# Fitting an antibody to the FKBP domain of FKBP53

The starting design is an antibody Fv set against the FKBP-type domain of FKBP53, a peptidyl-prolyl cis-trans isomerase from Arabidopsis thaliana. Every structure and binding effect described here is computed, not measured.

Target: GKTVSVRYIGKLQKNGKIFDSNIGKSPFKFRLGIGSVIKGWDVGVNGMRVGDKRKLTIPPSMGYGVKGAGGQIPPNSWLTFDVELINVQ

Starting design: VH: QITLKESGPTLVKPTQTLTLTCTVSGFSLTEYYMHWIRQPPGKALEWLGVIYDDGDTNYNAAFMSRLTITKDNSKNQVVLTMNNMDPVDTATYYCARPEDYYYGLAYWGQGTLVTVSS VL: DIQMTQSPSSLSASVGDRVTITCKASQDIMDNLAWYQQKPGKAPKLLIYDASTRATGVPDRFSGSGYGTDFTFTISSLQPEDIATYFCQQYASDSWTFGQGTKLEIK

Co-folded model of the target and the binder:
Amino acid sequence: GKTVSVRYIGKLQKNGKIFDSNIGKSPFKFRLGIGSVIKGWDVGVNGMRVGDKRKLTIPPSMGYGVKGAGGQIPPNSWLTFDVELINVQ
Amino acid sequence: QITLKESGPTLVKPTQTLTLTCTVSGFSLTEYYMHWIRQPPGKALEWLGVIYDDGDTNYNAAFMSRLTITKDNSKNQVVLTMNNMDPVDTATYYCARPEDYYYGLAYWGQGTLVTVSS
Amino acid sequence: DIQMTQSPSSLSASVGDRVTITCKASQDIMDNLAWYQQKPGKAPKLLIYDASTRATGVPDRFSGSGYGTDFTFTISSLQPEDIATYFCQQYASDSWTFGQGTKLEIK
Repeated sequence: GKTVSVRYIGKLQKNGKIFDSNIGKSPFKFRLGIGSVIKGWDVGVNGMRVGDKRKLTIPPSMGYGVKGAGGQIPPNSWLTFDVELINVQ
Repeated sequence: QITLKESGPTLVKPTQTLTLTCTVSGFSLTEYYMHWIRQPPGKALEWLGVIYDDGDTNYNAAFMSRLTITKDNSKNQVVLTMNNMDPVDTATYYCARPEDYYYGLAYWGQGTLVTVSS
Repeated sequence: DIQMTQSPSSLSASVGDRVTITCKASQDIMDNLAWYQQKPGKAPKLLIYDASTRATGVPDRFSGSGYGTDFTFTISSLQPEDIATYFCQQYASDSWTFGQGTKLEIK
């Protein structure tokens, strides 16, 4: 339920293509555990402390599923994320 | 066994278009993405661009106005086209691919030196 | 573009020495950094990826460390066959960039 700030790079697992990132931008804030982000993030970021760094591998069922997202994430994509927890409020 | 080999002309004149072909074996271009990198003599490596497994591309902004990367999956070929060559474009040109899911370039061709002079 | 600056540009060392090369990124790249070895007349060879993971078959004397903007590559005990130019490379953005290289010689 806490608000967290993260730095991240998101890539398609199959080919390493970056589909989303905030490198060079402000940290991304979201409220953890309420479904405001994909399931893989709510699960994968849970329990991180400020300064913690994780590499997440997210199956489609915990990501964008059979639908994908926009033109950048195909259906049934596995995702990898590099995540650093910057702050907890 | 994975192999990559660059081929094409070794001498071009200023303003001409360079076309280089990277012929691959031991893997499918429908499953792996391919990079082009160049190295002027005695200088640093320069990344030129990538063609992804699905055929989408991304180019170095410094070259994107004159650079095209294409591929023919059935011929196992990736093609670099660079327009309006200049003597500063003299370099060894490499094709390369990463390991499966990793981001470093684990496999490189031997490179081909392209000289641009009148 | 993310600039990668290596230090030093060149160095000489003796067999058995500990050699350290640094790489600084102009922006936070997390651990998205590779190190390559290039011997004269040859294509580069990947040594380290994700800042600290040795590629398959790379000897234990090669190691890497760092996170964010400051990275270090180390050869723990220099061997004659390690004469080469070494570069770092970031893959944290869609536009990949290499450091300018560090030429290593045996004195």

Binder residues carry H: (heavy chain) or L: (light chain), while target residues have no prefix. Numbering runs sequentially along each chain rather than following an antibody scheme.

The heavy chain meets the target's Q13–K17 loop with tyrosines and aspartates: H:D53 pairs with K14, and H:D54 and H:D56 with K17. The light chain covers the neighboring strands, where L:M30 lies among R7, Y8, I9, D82, V83 and E84 and reaches the loop residue I23.

Each trial applies its swaps to the reference, the best design so far.

## The light-chain loops and CDR-H2

Problem: Should we worry that L:M30->G + L:D94->Y might wreck binding?

Solution: Yes, binding is predicted to worsen greatly. Beforehand, L:M30 spreads across the strands and L:D94, in CDR-L3, grazes I18. The variant cannot be placed reliably, so its contacts are unknown. Removing methionine's broad nonpolar surface is a plausible cause, but the trial does not separate the swaps.

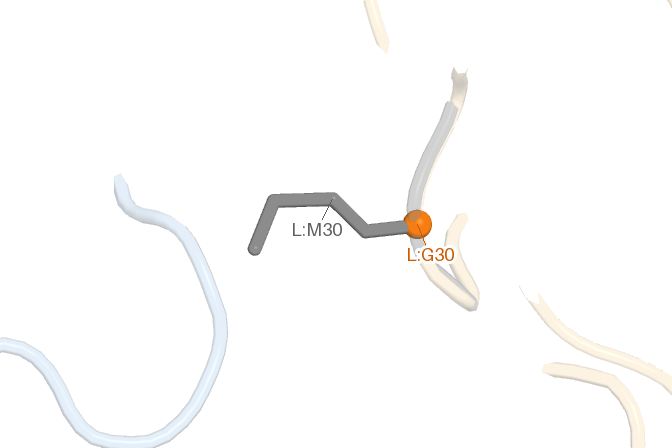
L:M30->G is shown with the old binder laid onto the new pose; close-ups color the old side chain gray, the new orange and any target residues blue. Here and below, any dashes link polar atoms that lie close in one sampled model; a bond that most other predictions lack is treated as absent in the text.

Problem: Could H:Y52->W weaken the interaction?

Solution: Unlikely; it is predicted to strengthen it. Tyrosine at this CDR-H2 position rests against K17, whereas tryptophan also covers N15 and G16. The larger ring seems to suit the loop, where glycine leaves the backbone accessible, although H:D53 stops packing against N15. This becomes the reference.

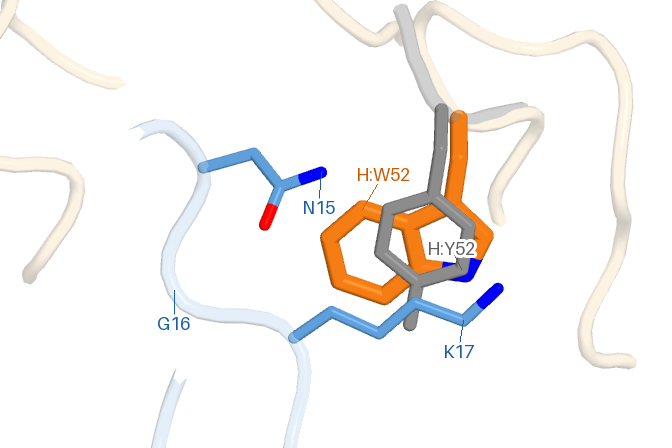
H:Y52->W is shown with target N15, G16 and K17.

Problem: Is H:W52->D + L:D28->W harmful or helpful to the complex?

Solution: Harmful, by prediction. H:D52 only brushes N15 where the ring covered the loop, and H:D56 loses its salt bridge to K17. In CDR-L1, L:W28 lies against R7 and I23 but gives up aspartate's bridge to R7. Either swap could contribute.

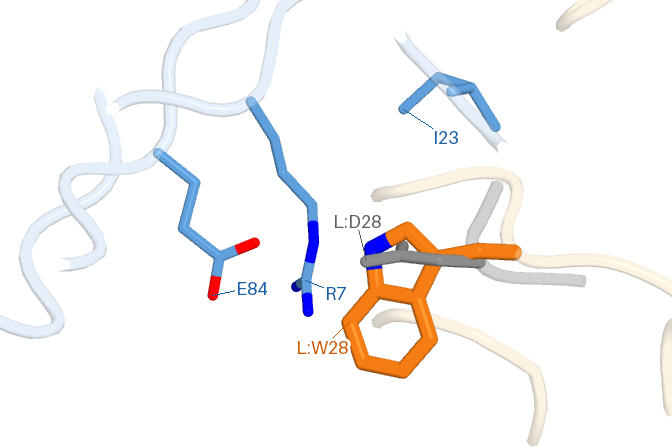
L:D28->W is shown with target R7, I23 and E84.

## CDR-H3 and the loop around N15

Problem: Does H:Y102->G weaken binding?

Solution: Yes, it is predicted to. In the reference, H:Y102 leans on N15 and G16; glycine makes no lasting contact. Although some contacts form elsewhere, H:W52 leaves N15 and L:D50 loses its bridge to K55. The ring may help seat the binder on the loop.

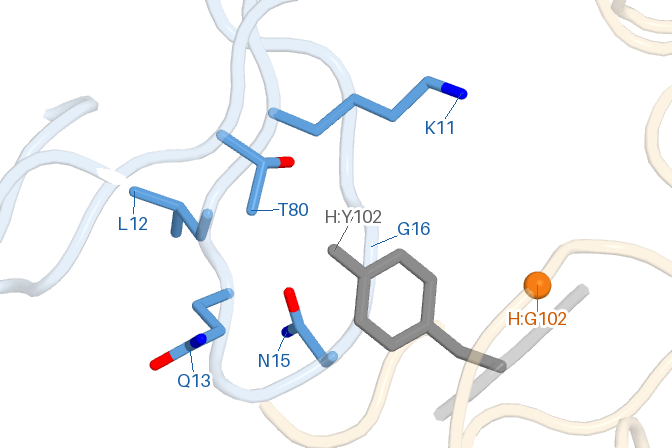
H:Y102->G is shown with target residues including Q13, N15 and G16.

Problem: Does the antibody bind better with H:Y102->H?

Solution: No, predicted binding is worse. Histidine keeps an aromatic ring, yet it too fails to hold N15 and G16. Being smaller and more polar, it probably cannot replace tyrosine's packing surface.

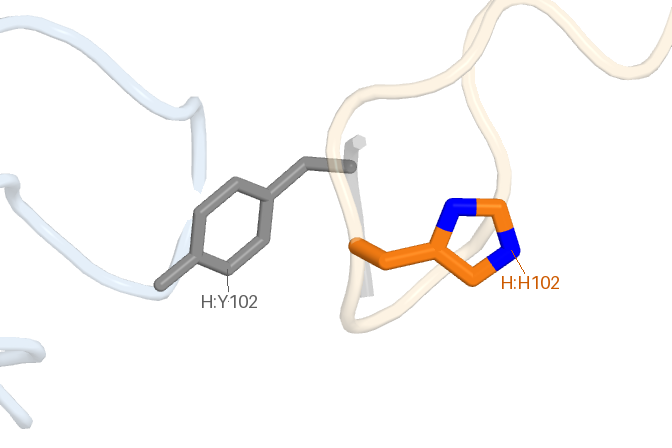
H:Y102->H is shown with the old binder laid onto the new pose.

## Around the target's lysines

Problem: Is there reason to fear for binding with L:D31->Y + L:D94->Y?

Solution: Yes, it is expected to weaken. L:D31 bridges to K55, despite lying near the like-charged D82; its replacement rests on K53 instead. L:Y94 turns a glancing contact with I18 into packing and a backbone hydrogen bond. These gains may not repay the lost charge pair.

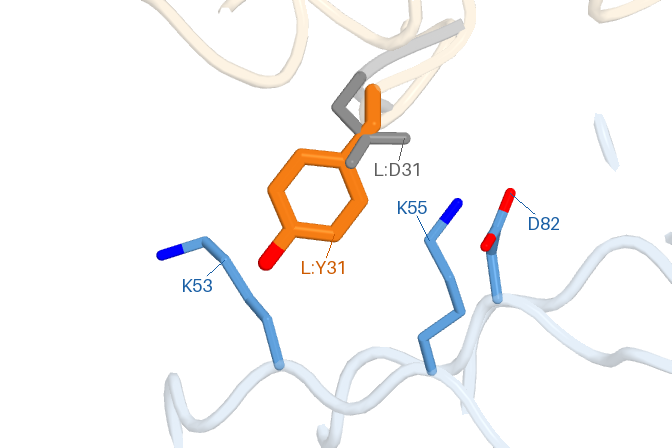
L:D31->Y is shown with target K53, K55 and D82.

Problem: Could H:W52->D alone weaken the interaction?

Solution: Yes, the predicted loss is large. The ring covering N15, G16 and K17 is gone, and no dependable pose emerges. Despite the nearby lysines, this position seems to need surface more than negative charge. The milder loss alongside L:D28->W hints that the light-chain swap partly compensates there.

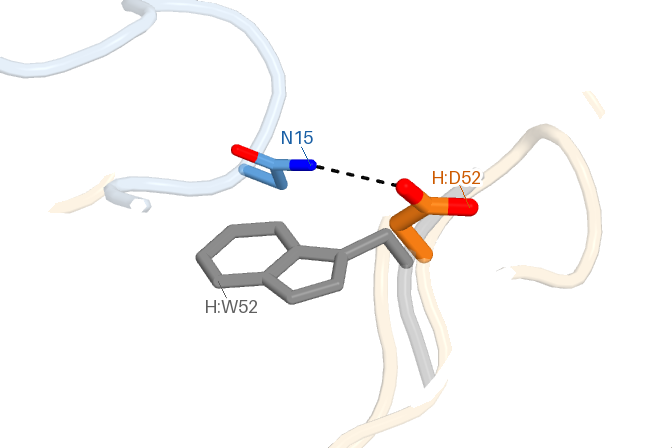
H:W52->D is shown with target N15, the old binder laid onto the new pose.

Problem: Does H:D56->K + H:Y102->Q help or harm the complex?

Solution: It is predicted to harm it. H:K56 puts a positive charge beside K17 in place of a salt bridge, and H:Q102 loses tyrosine's hold on N15 and G16. Repulsion and lost packing may both matter.

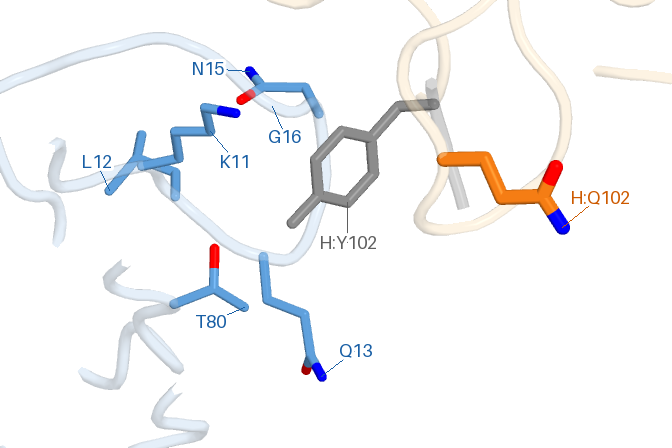
H:Y102->Q is shown with target residues including N15, G16 and T80.

## CDR-L3 and the heavy-chain aromatics

Problem: Does H:Y103->W + L:S93->I weaken binding?

Solution: Yes, computed binding falls. In CDR-H3, H:W103 keeps tyrosine's contact with K11 and adds G16. L:I93 settles against I23, where serine only skimmed I18. These added contacts do not explain the decline.

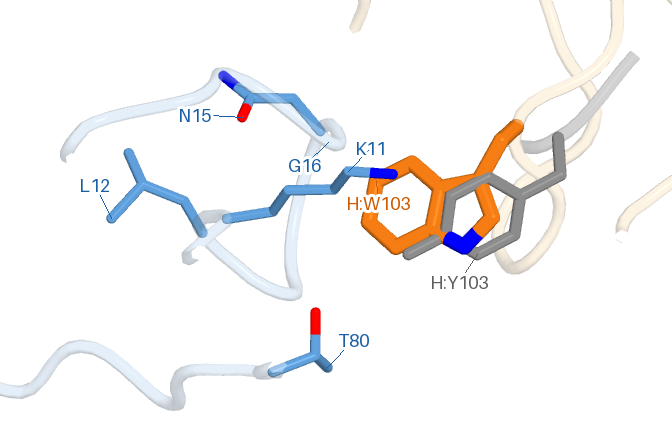
H:Y103->W is shown with target residues including K11 and G16.

Problem: Is the target bound better with L:S93->I + L:D94->N?

Solution: Yes, slightly, by prediction. L:I93 skims I23 as well as I18, while L:N94 hydrogen-bonds to the backbone of I18, a residue aspartate hardly reached. Asparagine's amide can donate a hydrogen bond, which may help, but H:Y103 also gains one to T80, and neither swap is isolated. Both join the reference.

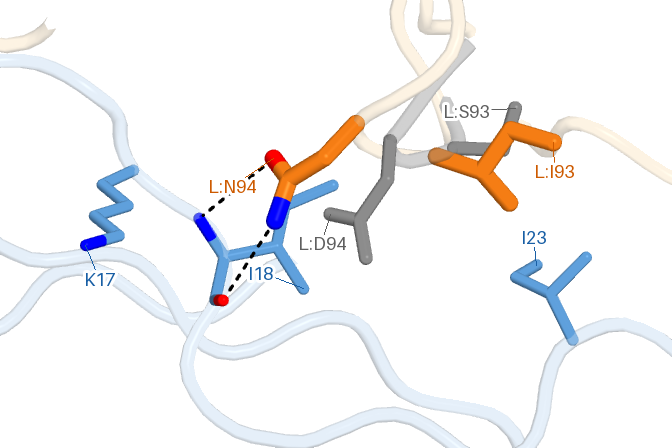
L:S93->I + L:D94->N is shown with target K17, I18 and I23.

Problem: Should we be concerned that H:Y33->L + L:Y91->D might ruin binding?

Solution: No, predicted binding stays about the same. In CDR-H1, leucine loses tyrosine's hydrogen bond to the N15 backbone and most of its packing. L:D91, like the tyrosine before it, only grazes K11 and I18. H:Y102 gains contact with K14 and N15 as H:Y101 and H:Y103 lose packing, perhaps evening things out. The reference stands.

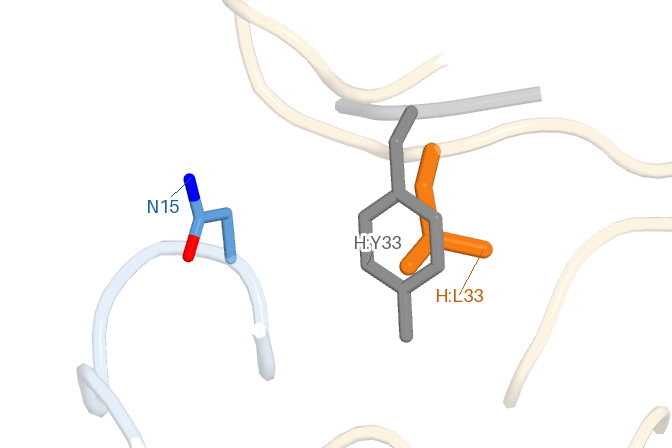
H:Y33->L is shown with target N15.

## CDR-H3 and the strand face

Problem: Could H:D100->W + L:D31->Q loosen the interaction?

Solution: Yes, modelled binding weakens. H:W100 just reaches Q13 and K14, where aspartate had no stable contact. L:Q31 trades the K55 salt bridge for a hydrogen bond to D82. This again suggests that the bridge matters, although H:Y101 and H:Y103 also lose packing.

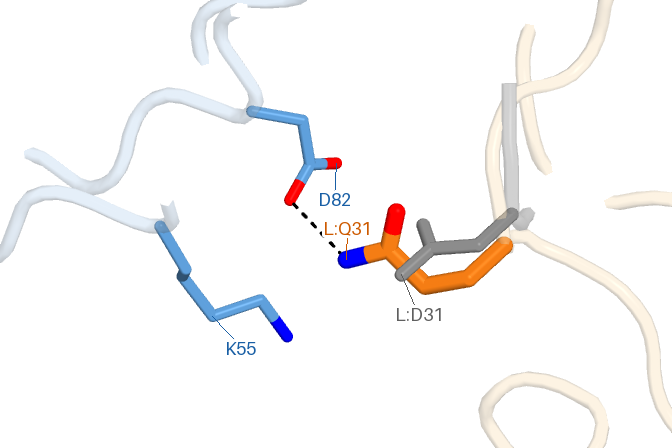
L:D31->Q is shown with target K55 and D82.

Problem: Is H:Y101->D + L:N32->F helpful or harmful?

Solution: Very harmful, in the prediction. In the reference, H:Y101 rests on Q13 and L:N32 hydrogen-bonds to K11 and D82. Phenylalanine cannot make those bonds and may crowd this polar spot, but with paired swaps and no trustworthy pose, the cause is uncertain.

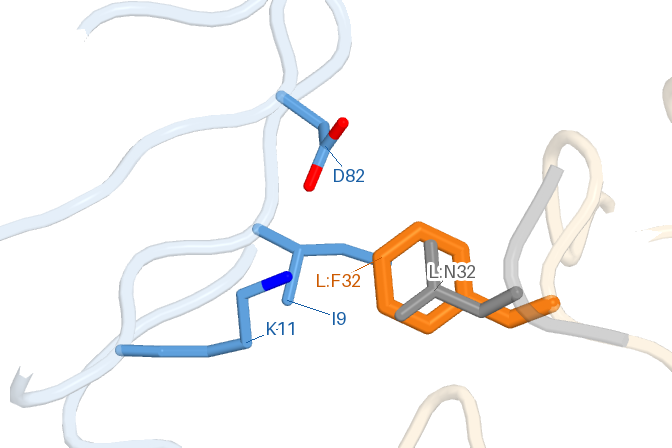
L:N32->F is shown with target I9, K11 and D82.

Problem: Does H:Y33->S + H:Y101->D weaken binding?

Solution: No, it is predicted to strengthen it greatly. The tyrosines touched N15 and Q13 respectively; neither replacement keeps a steady contact. H:Y102 moves onto N15 and G16, while H:Y103 leaves K11, G16 and T80. Smaller neighbors may let H:Y102 settle, though the contacts hardly explain so large a gain. Both swaps enter the reference, and L:N32->F now looks the likelier culprit in the previous trial.

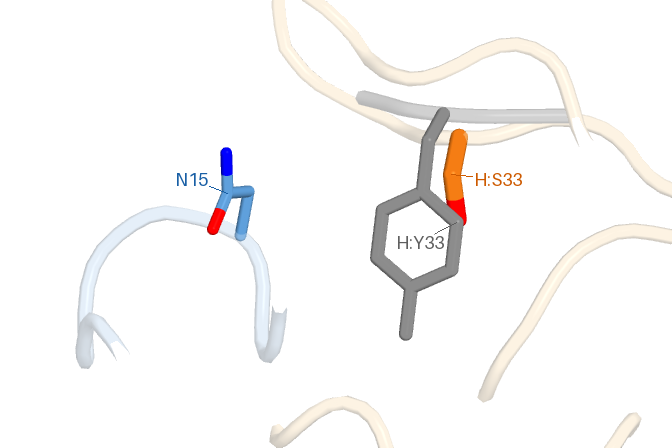
H:Y33->S is shown with target N15.

Problem: Does the antibody bind better with L:M30->R + L:D50->Y?

Solution: No, predicted binding is far worse. L:R30 bridges to E84 and hydrogen-bonds to the R7 backbone, but sits near R7's positive charge and loses methionine's packing against Y8, I23, D82 and V83. In CDR-L2, L:Y50 leans on K55, which aspartate only brushed. H:D54 loses its K17 bridge, and H:Y102 leaves N15 and G16. New polar bonds seem a poor substitute for broad packing, though either swap may contribute.

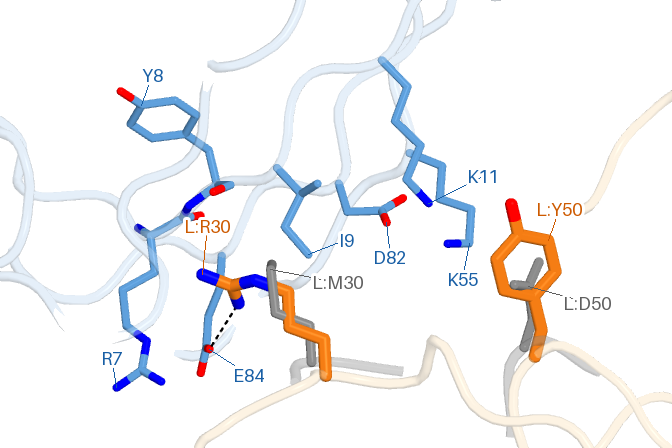
L:M30->R + L:D50->Y is shown with target residues including R7, I9, K55 and E84.

## The whole interface

The best design carries H:Y33->S + H:Y52->W + H:Y101->D + L:S93->I + L:D94->N. Its interface is confidently modelled, and it is predicted to bind far better than the start.

Final design: VH: QITLKESGPTLVKPTQTLTLTCTVSGFSLTEYSMHWIRQPPGKALEWLGVIWDDGDTNYNAAFMSRLTITKDNSKNQVVLTMNNMDPVDTATYYCARPEDDYYGLAYWGQGTLVTVSS VL: DIQMTQSPSSLSASVGDRVTITCKASQDIMDNLAWYQQKPGKAPKLLIYDASTRATGVPDRFSGSGYGTDFTFTISSLQPEDIATYFCQQYAINSWTFGQGTKLEIK

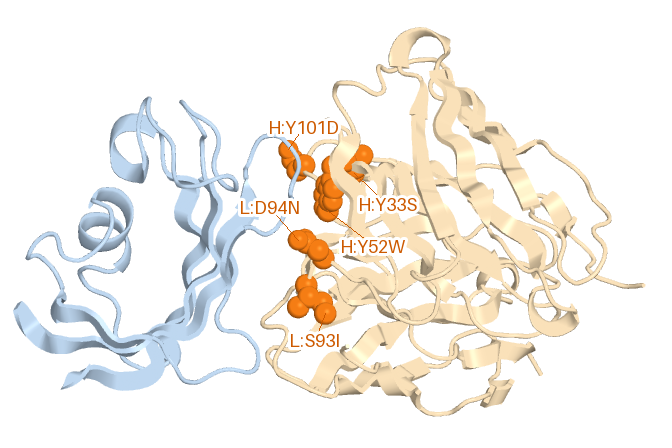
The final complex shows the target in pale blue, the binder in pale orange and side chains that differ from the start as orange spheres.

On the target's K14–K17 loop, the predictions favor large aromatics in particular places: H:W52 beats tyrosine and aspartate, and H:Y102 beats glycine and histidine. Beside them, H:D53, H:D54 and H:D56 supply acidic partners for K14 and K17. Bulk is not wanted everywhere, since the smaller H:S33 and H:D101 are favored as a pair.

On the strands, the predictions favor flexible, nonpolar L:M30, hydrogen-bonding L:N32, and acidic L:D28 and L:D31 facing R7 and K55. Near I18, L:I93 with L:N94 adds a slight predicted benefit. All these light-chain preferences rest on combined swaps, so they are less certain.

The predictions argue against shrinking H:W52 or H:Y102, and more tentatively against replacing L:M30 with glycine or arginine, putting a ring in place of L:N32, or bringing positive charge near K17. Extra contacts alone do not ensure better predicted binding.